Student: What is the starting design, and how does it sit on its target?

The target is ribosomal RNA small subunit methyltransferase G from Actinomycetes: MREAPEVATTILGPGLDGARRFVDLLAEQGVTRGLIGPREVERLWDRHVLNSAVVAELVASGSTVVDVGSGAGLPGIPLALTRPDLRVVLMESMARRVRWLEEVAAALELGNVEIVRARAESCGVGGADVVIARAVAPMAKLGGWCLPLLRPEGRLLAMKGAGAAEEVERDRAELYRLGGGEPAIVACGSGLLDDPATVVVVQKVSTPGRTKKRTSARARSARRGRAS

The starting binder has 82 residues: DDKLFQALLKRFLKKAEGLDEEDVPLLYEALNEFVDDILNFAKGALSVEDFEDPEFVQALYDELEEEYEERRERERRERRRR

This is the structural model for those sequences.
């Protein structure tokens, strides 16, 4: 099993021991539960846990953070571990993933975590300070799902890969229609990680007159229709 | 062609569990939603090569099967209420 790199102490601080346990649970059960691919087990520290934890740089003290599509618990569980001042809601729609999240939260004795079984577009949740997602979905879809969950002036933090700039350029107009401000691309963990985390930041600046959950629900319904 | 979609559909059909015609839409709804969620949210935790691992694909299938059965049970409850 891969050991924690030296930088983990700096990034996770008091959360380091809990993160070691989280990595052990993922290494033992993550593949067999379908939560992470077999090739990702050797990357749990540098690509998953530490990359998630550094996003805490963007989160104000005492914030309520909703992790949409939490899955294995990324980035939400590393955030909760390194920032016990946060209230972290792990939102996930799939029953087996919810059970995993409940088991992990119990095993790690996380007192600042709540698990919610819901889909973001139909959960009725609002008023979060931050919504965070580690997702491949286009920024326009993430905006539609996530911006409604935020309080006014709250921020969407979308963890992205190398294509973040292209996505922002492509989806900027739709993000504005959804009530988002100008998207910013920020690196977290600079000087600590060889590959800093790339985060697209979108602040909720207005309640849109035209951008509706109806539009997002329509697009999602079309994908869920009969394939035949 | 969606390789994940087809791999999961193939496993579902290969199992000896029969499908009534009224259940076919439920299967496709569950399968489409599951594949969309995997591609949108879990792909960062996966690589394309992971779908070559039969045990890993089986883990994904087991999750899909539970989602499908939950939809099927909900539909049966709603029919009984009428």
């Amino acid at each position: 099993m891969r050991e924690a790199p030296e930088v983990a102490t700096t990034i996770l601080g008091p959360g380091l021991d809990g993160a070691r346990r989280f990595v052990d649970l993922l290494a033992e059960q993550g593949v067999t539960r379908g939560l992470i691919g077999p090739r990702e087990v050797e990357r749990l520290w540098d690509r998953h846990v530490l990359n998630s934890a550094v996003v805490a740089e963007l989160v104000a003290s005492g914030s309520t953070v909703v992790d949409v599509g939490s899955g294995a618990g990324l980035p939400g569980i590393p955030l909760a571990l390194t920032r016990p001042d946060l209230r972290v809601v792990l939102m996930e729609s799939m029953a087996r993933r919810v059970r995993w999240l409940e088991e992990v939260a119990a095993a790690l004795e996380l007192g600042n975590v709540e698990i919610v079984r819901a889909r973001a577009e139909s959960c009725g949740v609002g008023g979060a300070d931050v919504v965070i997602a580690r997702a491949v979905a286009p920024m326009a879809k993430l905006g539609g799902w996530c911006l409604p969950l935020l309080r006014p002036e709250g921020r969407l933090l979308a963890m992205k890969g190398a294509g973040a700039a292209e996505e922002v350029e492509r989806d900027r107009a739709e993000l504005y229609r959804l009530g988002g401000g100008e998207p910013a691309i920020v690196a977290c963990g600079s000087g600590l990680l060889d590959d800093p985390a790339t985060v697209v930041v979108v602040q909720k600046v207005s309640t849109p007159g035209r951008t509706k959950k109806r539009t997002s629900a329509r697009a999602r319904s079309a994908r869920r229709g009969r394939a035949s | 062609d969606d390789k994940l979609f087809q791999a999961l559909l193939k496993r579902f059909l290969k199992k000896a569990e029969g499908l009534d015609e009224e259940d076919v839409p439920l299967l496709y709804e569950a399968l489409n939603e599951f594949v969309d969620d995997i591609l949108n949210f879990a792909k960062g935790a996966l690589s394309v090569e992971d779908f070559e691992d039969p045990e890993f694909v089986q883990a994904l299938y087991d999750e899909l099967e539970e989602e499908y059965e939950e939809r099927r049970e909900r539909e049966r409850r709603e029919r009984r209420r009428r």

Tutor: The structures and binding effects here all come from computation, not measurement. In the binder's second helix, N40 and F41 lie against target A135 to A137 and W145, while F34 and D37 flank target M94. In its fourth helix, F56 covers the target's surface around I36, and E63, E66, E67 and E70 face target arginines. Each candidate is compared with the parent, the best design so far.

Student: Does the candidate with L26V, Y28I, G44E and E70P bind more or less avidly than the parent?

Tutor: Less avidly, by prediction. Binder positions 26 and 28 make no lasting contact. E44 gains a salt bridge to target R47, but P70 loses the one to target R117. Proline also disrupts helices, which may contribute.

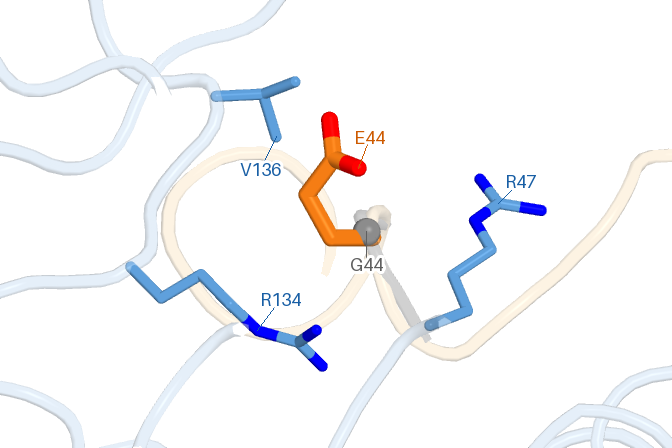
G44E near target R47, R134 and V136, with the old side chain gray, the new one orange and target residues blue. The close-ups each come from a single predicted structure, whose polar contacts are dashed; some don't hold up in repeat predictions, and the text doesn't count them.

Student: Do E29S, A45L, L60H and E63R weaken or strengthen the association?

Tutor: They are predicted to weaken it greatly, and the binder has no reliable placement. In the parent, A45 rests against target I36, L60 against G34, and E63 pairs with R97. Putting arginine beside that arginine is a plausible problem, though no substitution is isolated.

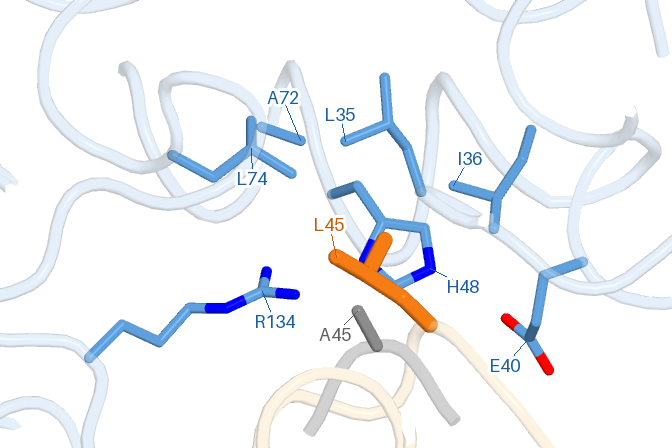
A45L amid target L35, I36, E40, H48 and R134.

Student: Are P25D and E63W harmful or helpful to the complex?

Tutor: Very harmful, in the model. Binder position 25 stays clear of the target. W63 still touches target M94, R96 and R97 but cannot form the salt bridge, and binder D37 switches from R119 to R97. Bulk seems a poor replacement for charge here.

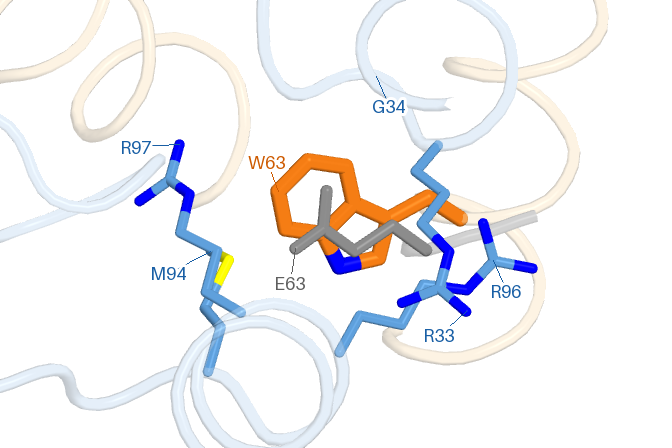
E63W beside target G34, M94, R96 and R97.

Student: Is the candidate with Y28N and A59L going to bind worse?

Tutor: No, about equally, as computed. Binder position 28 remains out of contact. L59 settles against target T32, which alanine only grazes, while binder D50 loses touch with P38. The parent stays.

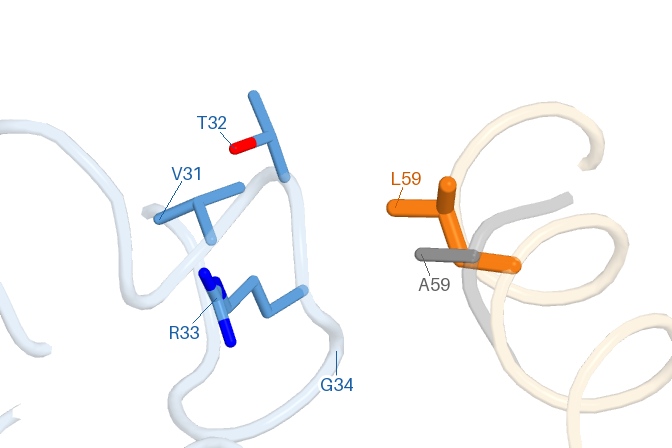
A59L next to target V31, T32, R33 and G34.

Student: Would F34M, A45K, F56D and E66P help or hurt the interaction?

Tutor: They are expected to hurt it badly, and no dependable binding arrangement emerges. F56D puts a charge where a ring covered target V31, I36 and P38. E66P replaces the partner of target R99 with a helix breaker. Either could matter, as could the other substitutions.

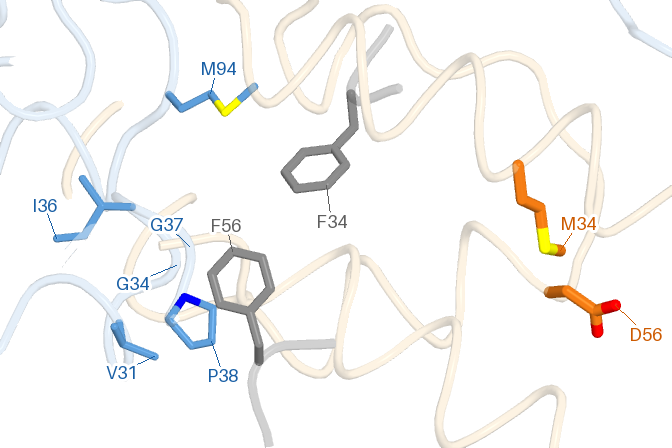
F56D and F34M, laid onto the parent's pose, near target V31, I36, P38 and M94.

Student: Do P25A, Y28E, E29G and E67T reduce the binder's hold?

Tutor: Yes, the predicted hold is reduced. Only E67 has lasting target contacts, touching M94, hydrogen bonding to the A95 backbone and pairing with R117. Short, uncharged threonine keeps none of these. That is the likeliest cause, although glycine at 29 could also loosen the binder's helix.

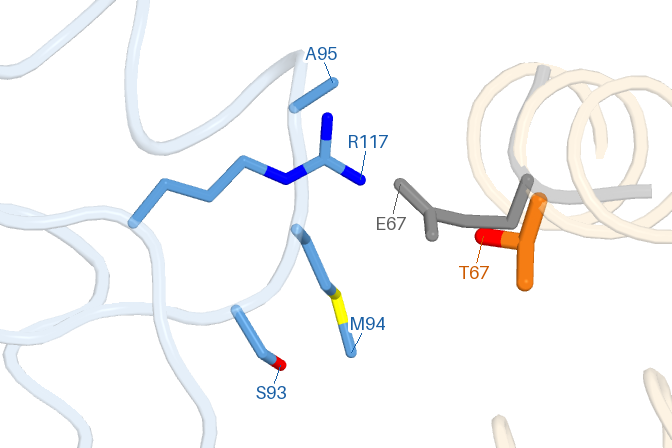
E67T near target S93, M94, A95 and R117.

Student: With F34Y and A42S, is binding more or less avid?

Tutor: More avid, the prediction says, so this becomes the parent. Y34 keeps an aromatic ring against target M94. Where A42 only brushed target R97, the serine hydroxyl hydrogen bonds to it. That bond may explain the gain, but the substitutions come together.

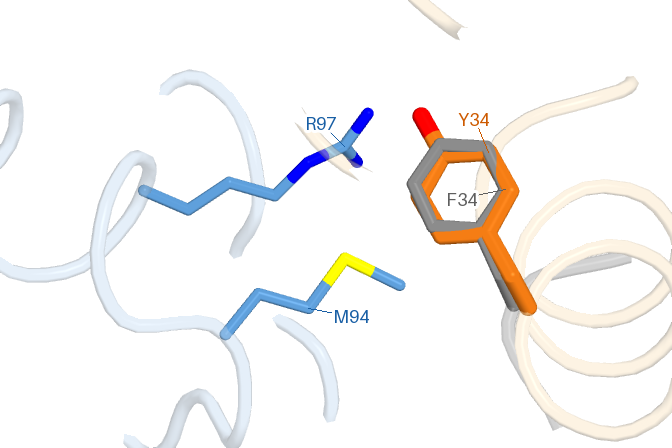
F34Y beside target M94 and R97.

Student: Do G44L and A45D weaken or strengthen the association with that new parent as the baseline?

Tutor: They weaken the modelled association. L44 lies against target R134, A135 and V136, where glycine made little contact. D45 keeps alanine's contacts and adds a salt bridge to R134. Binder E33 loses its packing against R119, but overall the contacts don't explain the decline.

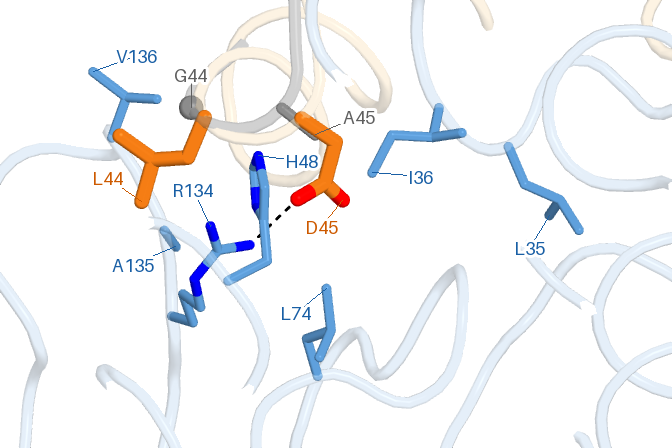
A45D and G44L near target I36, R134, A135 and V136.

Student: Are Y34F, N40D, S42D and K43M harmful or helpful?

Tutor: Roughly neutral, by prediction, so the parent stays. D40 keeps its backbone bonds to target V136 and A137 and adds a salt bridge to K141. D42 turns the R97 hydrogen bond into a salt bridge. F34 and M43 retain their positions' contacts, while binder E63 slips off M94. The added charge pairs bring no net gain.

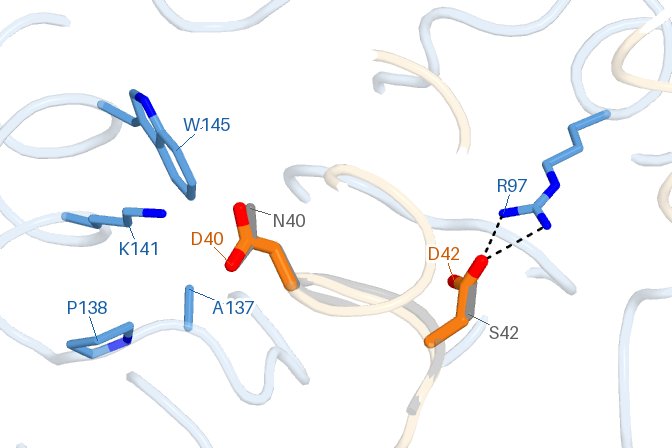
N40D and S42D with target R97, A137, K141 and W145.

Student: Is the candidate with Y34H and N40D going to bind worse?

Tutor: Yes, far worse, as computed. H34 hardly reaches target M94. D40 lacks the backbone bond to A137 and the W145 contact, and forms no K141 bridge. Binder E33 and S42 also lose their arginine partners. Since D40 sat well in the previous candidate, the smaller, more polar histidine is the stronger suspect.

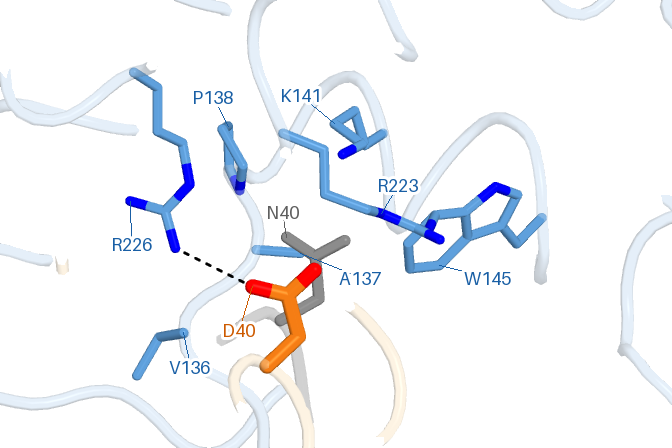
N40D near target V136, A137, K141 and W145.

Student: Would N40Q and D50E help or hurt?

Tutor: Hurt, the model indicates. Q40 preserves asparagine's contacts. The longer E50 reaches the backbone of target R39 but also approaches target E40, and binder L46 leaves I36. Repulsion between the glutamates may outweigh the new hydrogen bond.

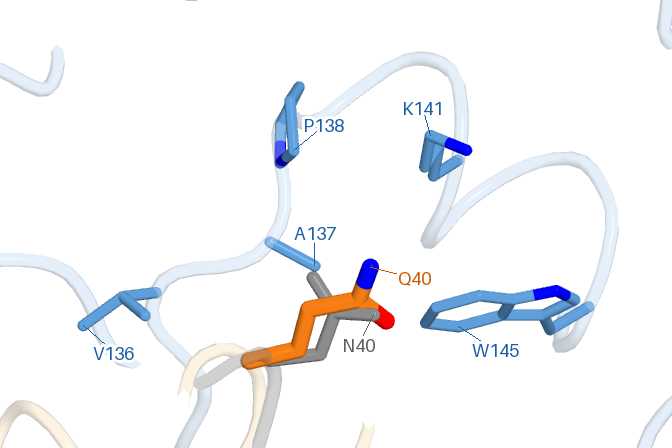
N40Q beside target V136, A137, K141 and W145.

Student: Do D36E and G44F reduce the hold?

Tutor: No, the predicted hold is about the same, and neither is kept. Binder E36 reaches target K141 for a new salt bridge, and F44 spreads across R134, A135, V136 and K160. There appears to be room for a ring at 44, with no evident reward for filling it.

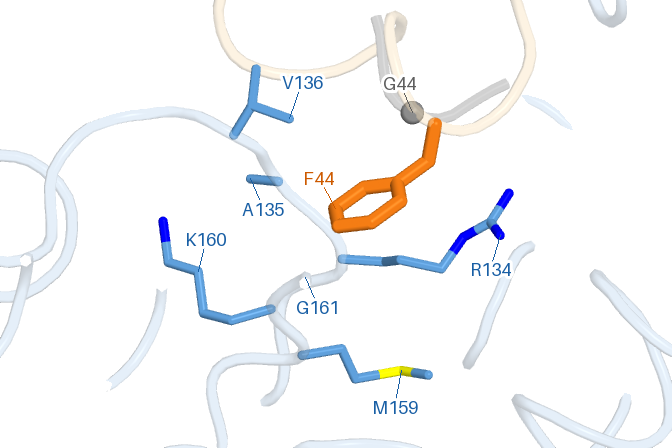
G44F against target R134, A135, V136 and K160.

Student: Does the candidate with N40D, K43M, A45D and L46M bind more or less avidly?

Tutor: It is predicted to bind more avidly and becomes the parent. D40 and D45 keep their backbone bonds while adding salt bridges to target K141 and R134. M43 stays against V136 and removes a positive charge near this basic surface. M46 gives up leucine's contact with I36. Better charge matching is a reasonable inference, but both aspartates also appear in candidates that did not improve, so the credit belongs to the combination.

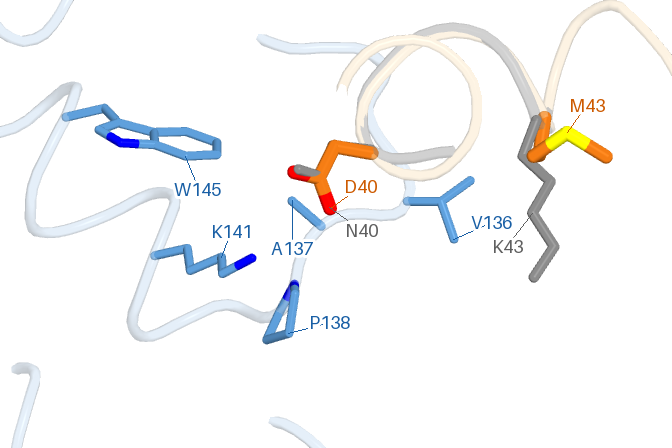
N40D and K43M near target V136, A137, K141 and W145.

Student: Do D45N and E55D weaken or strengthen the association?

Tutor: Neither, in the model, so the parent stands. N45 replaces the salt bridge to target R134 with a hydrogen bond and adds another to the L35 backbone. Binder position 55 makes no lasting contact, and D37 displaces S42 as the partner of target R97. A charge at 45 seems dispensable here.

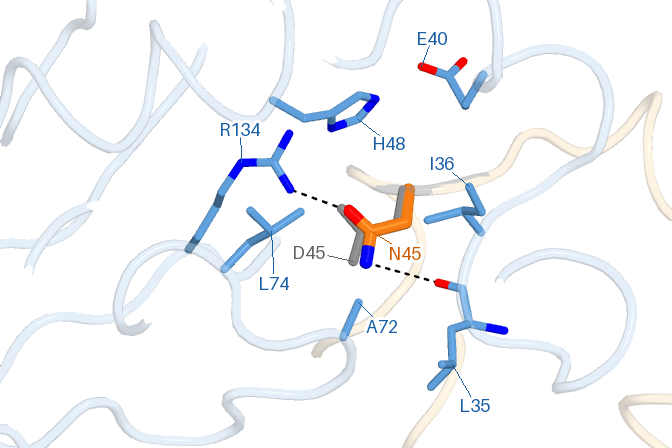
D45N among target L35, I36, H48 and R134.

Student: Are A59V, E63R, E66L and E70D harmful or helpful?

Tutor: Very harmful to the computed complex. V59 touches target T32, but R63 loses the R97 bridge and sits close to the like-charged R33 and R96. L66 cannot pair with R99, and D70 trades R117 for R96. Stripping negative charge from this helix face probably spoils its match to the target's arginines.

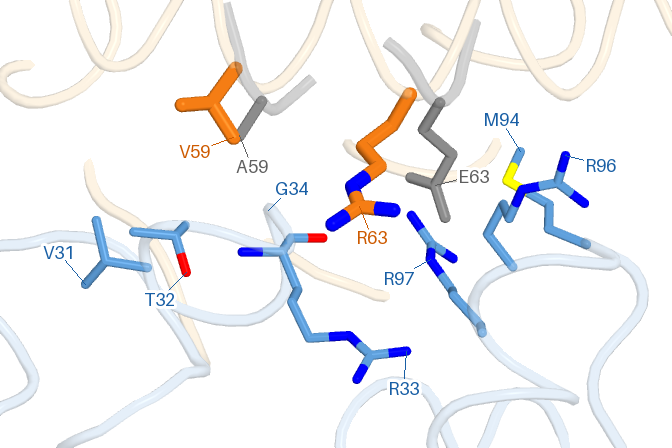
E63R and A59V near target T32, R33, R96 and R97.

Student: Is the candidate with D20S and E52D going to bind worse?

Tutor: No, it is expected to bind about equally. Neither binder position, one in a loop and the other in the third helix, has lasting target contact before or after. The parent is unchanged.

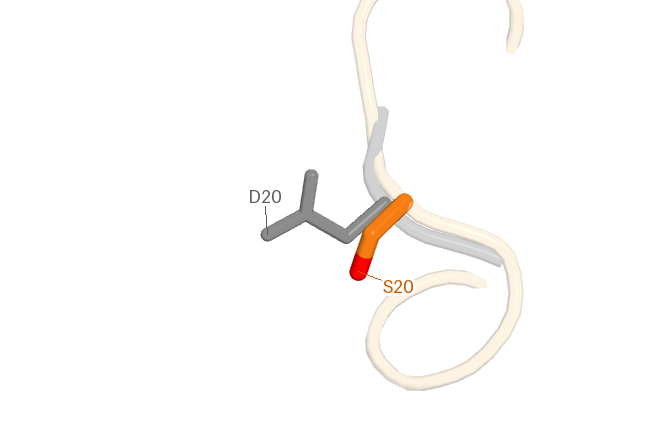
D20S, with the old binder laid onto the new pose and no target residue close enough to draw.

Student: Would Y34M, F41A, E49D and E63D help or hurt?

Tutor: They are predicted to hurt greatly. M34 still touches target M94 and D49 still touches R39. D63 pairs with R96 and R97, though it and binder D37 both lose M94. The clearest loss is at 41, where alanine cannot fill the space among target G69, A135 and W145. That missing ring is a likely cause, though it is not isolated.

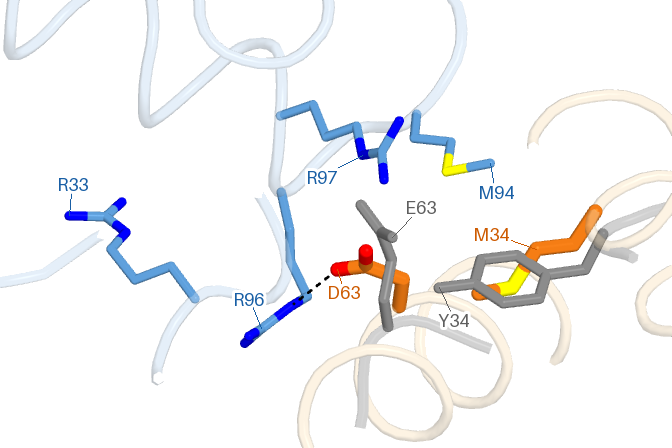
E63D and Y34M near target R33, M94, R96 and R97.

Student: Which design is best overall?

Tutor: The one carrying F34Y, N40D, A42S, K43M, A45D and L46M. It has a confidently modelled interface and is predicted to bind better than the start.

Its sequence is: DDKLFQALLKRFLKKAEGLDEEDVPLLYEALNEYVDDILDFSMGDMSVEDFEDPEFVQALYDELEEEYEERRERERRERRRR

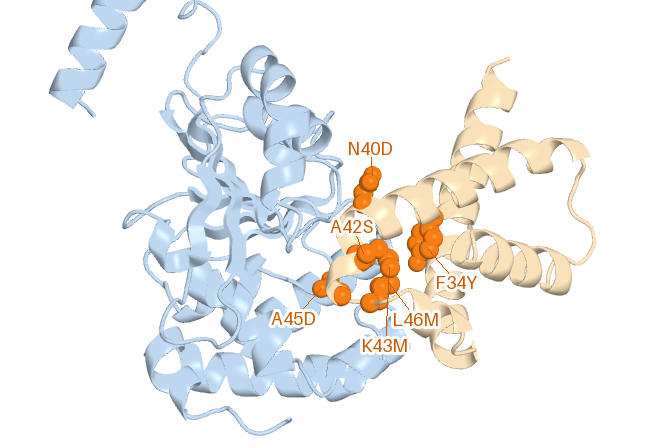
The final complex, with the target pale blue, the binder pale orange and the side chains that differ from the start as orange spheres.

Student: What does this target want from a binder?

Tutor: The predictions favor aromatic contacts surrounded by acidic side chains, though most evidence comes from grouped substitutions. Keep binder F41 against target W145, F56 over the surface around I36, and tyrosine or phenylalanine at 34 against M94. Keep glutamates at 63, 66, 67 and 70 facing target R97, R99 and R117, and D37 near R119.

Preserve the backbone bonds from binder position 40 to target V136 and A137, and from 45 to G37. The favored combination has aspartate at 40 toward K141, serine at 42 toward R97, methionine at 43 against V136, and aspartate or asparagine at 45 toward R134.

The predictions argue against arginine or tryptophan at 63, histidine at 34, prolines in the fourth helix, losing the ring at 41 or 56, and lengthening D50 toward target E40. Added bulk at 44 or 59 makes more contact without a predicted gain.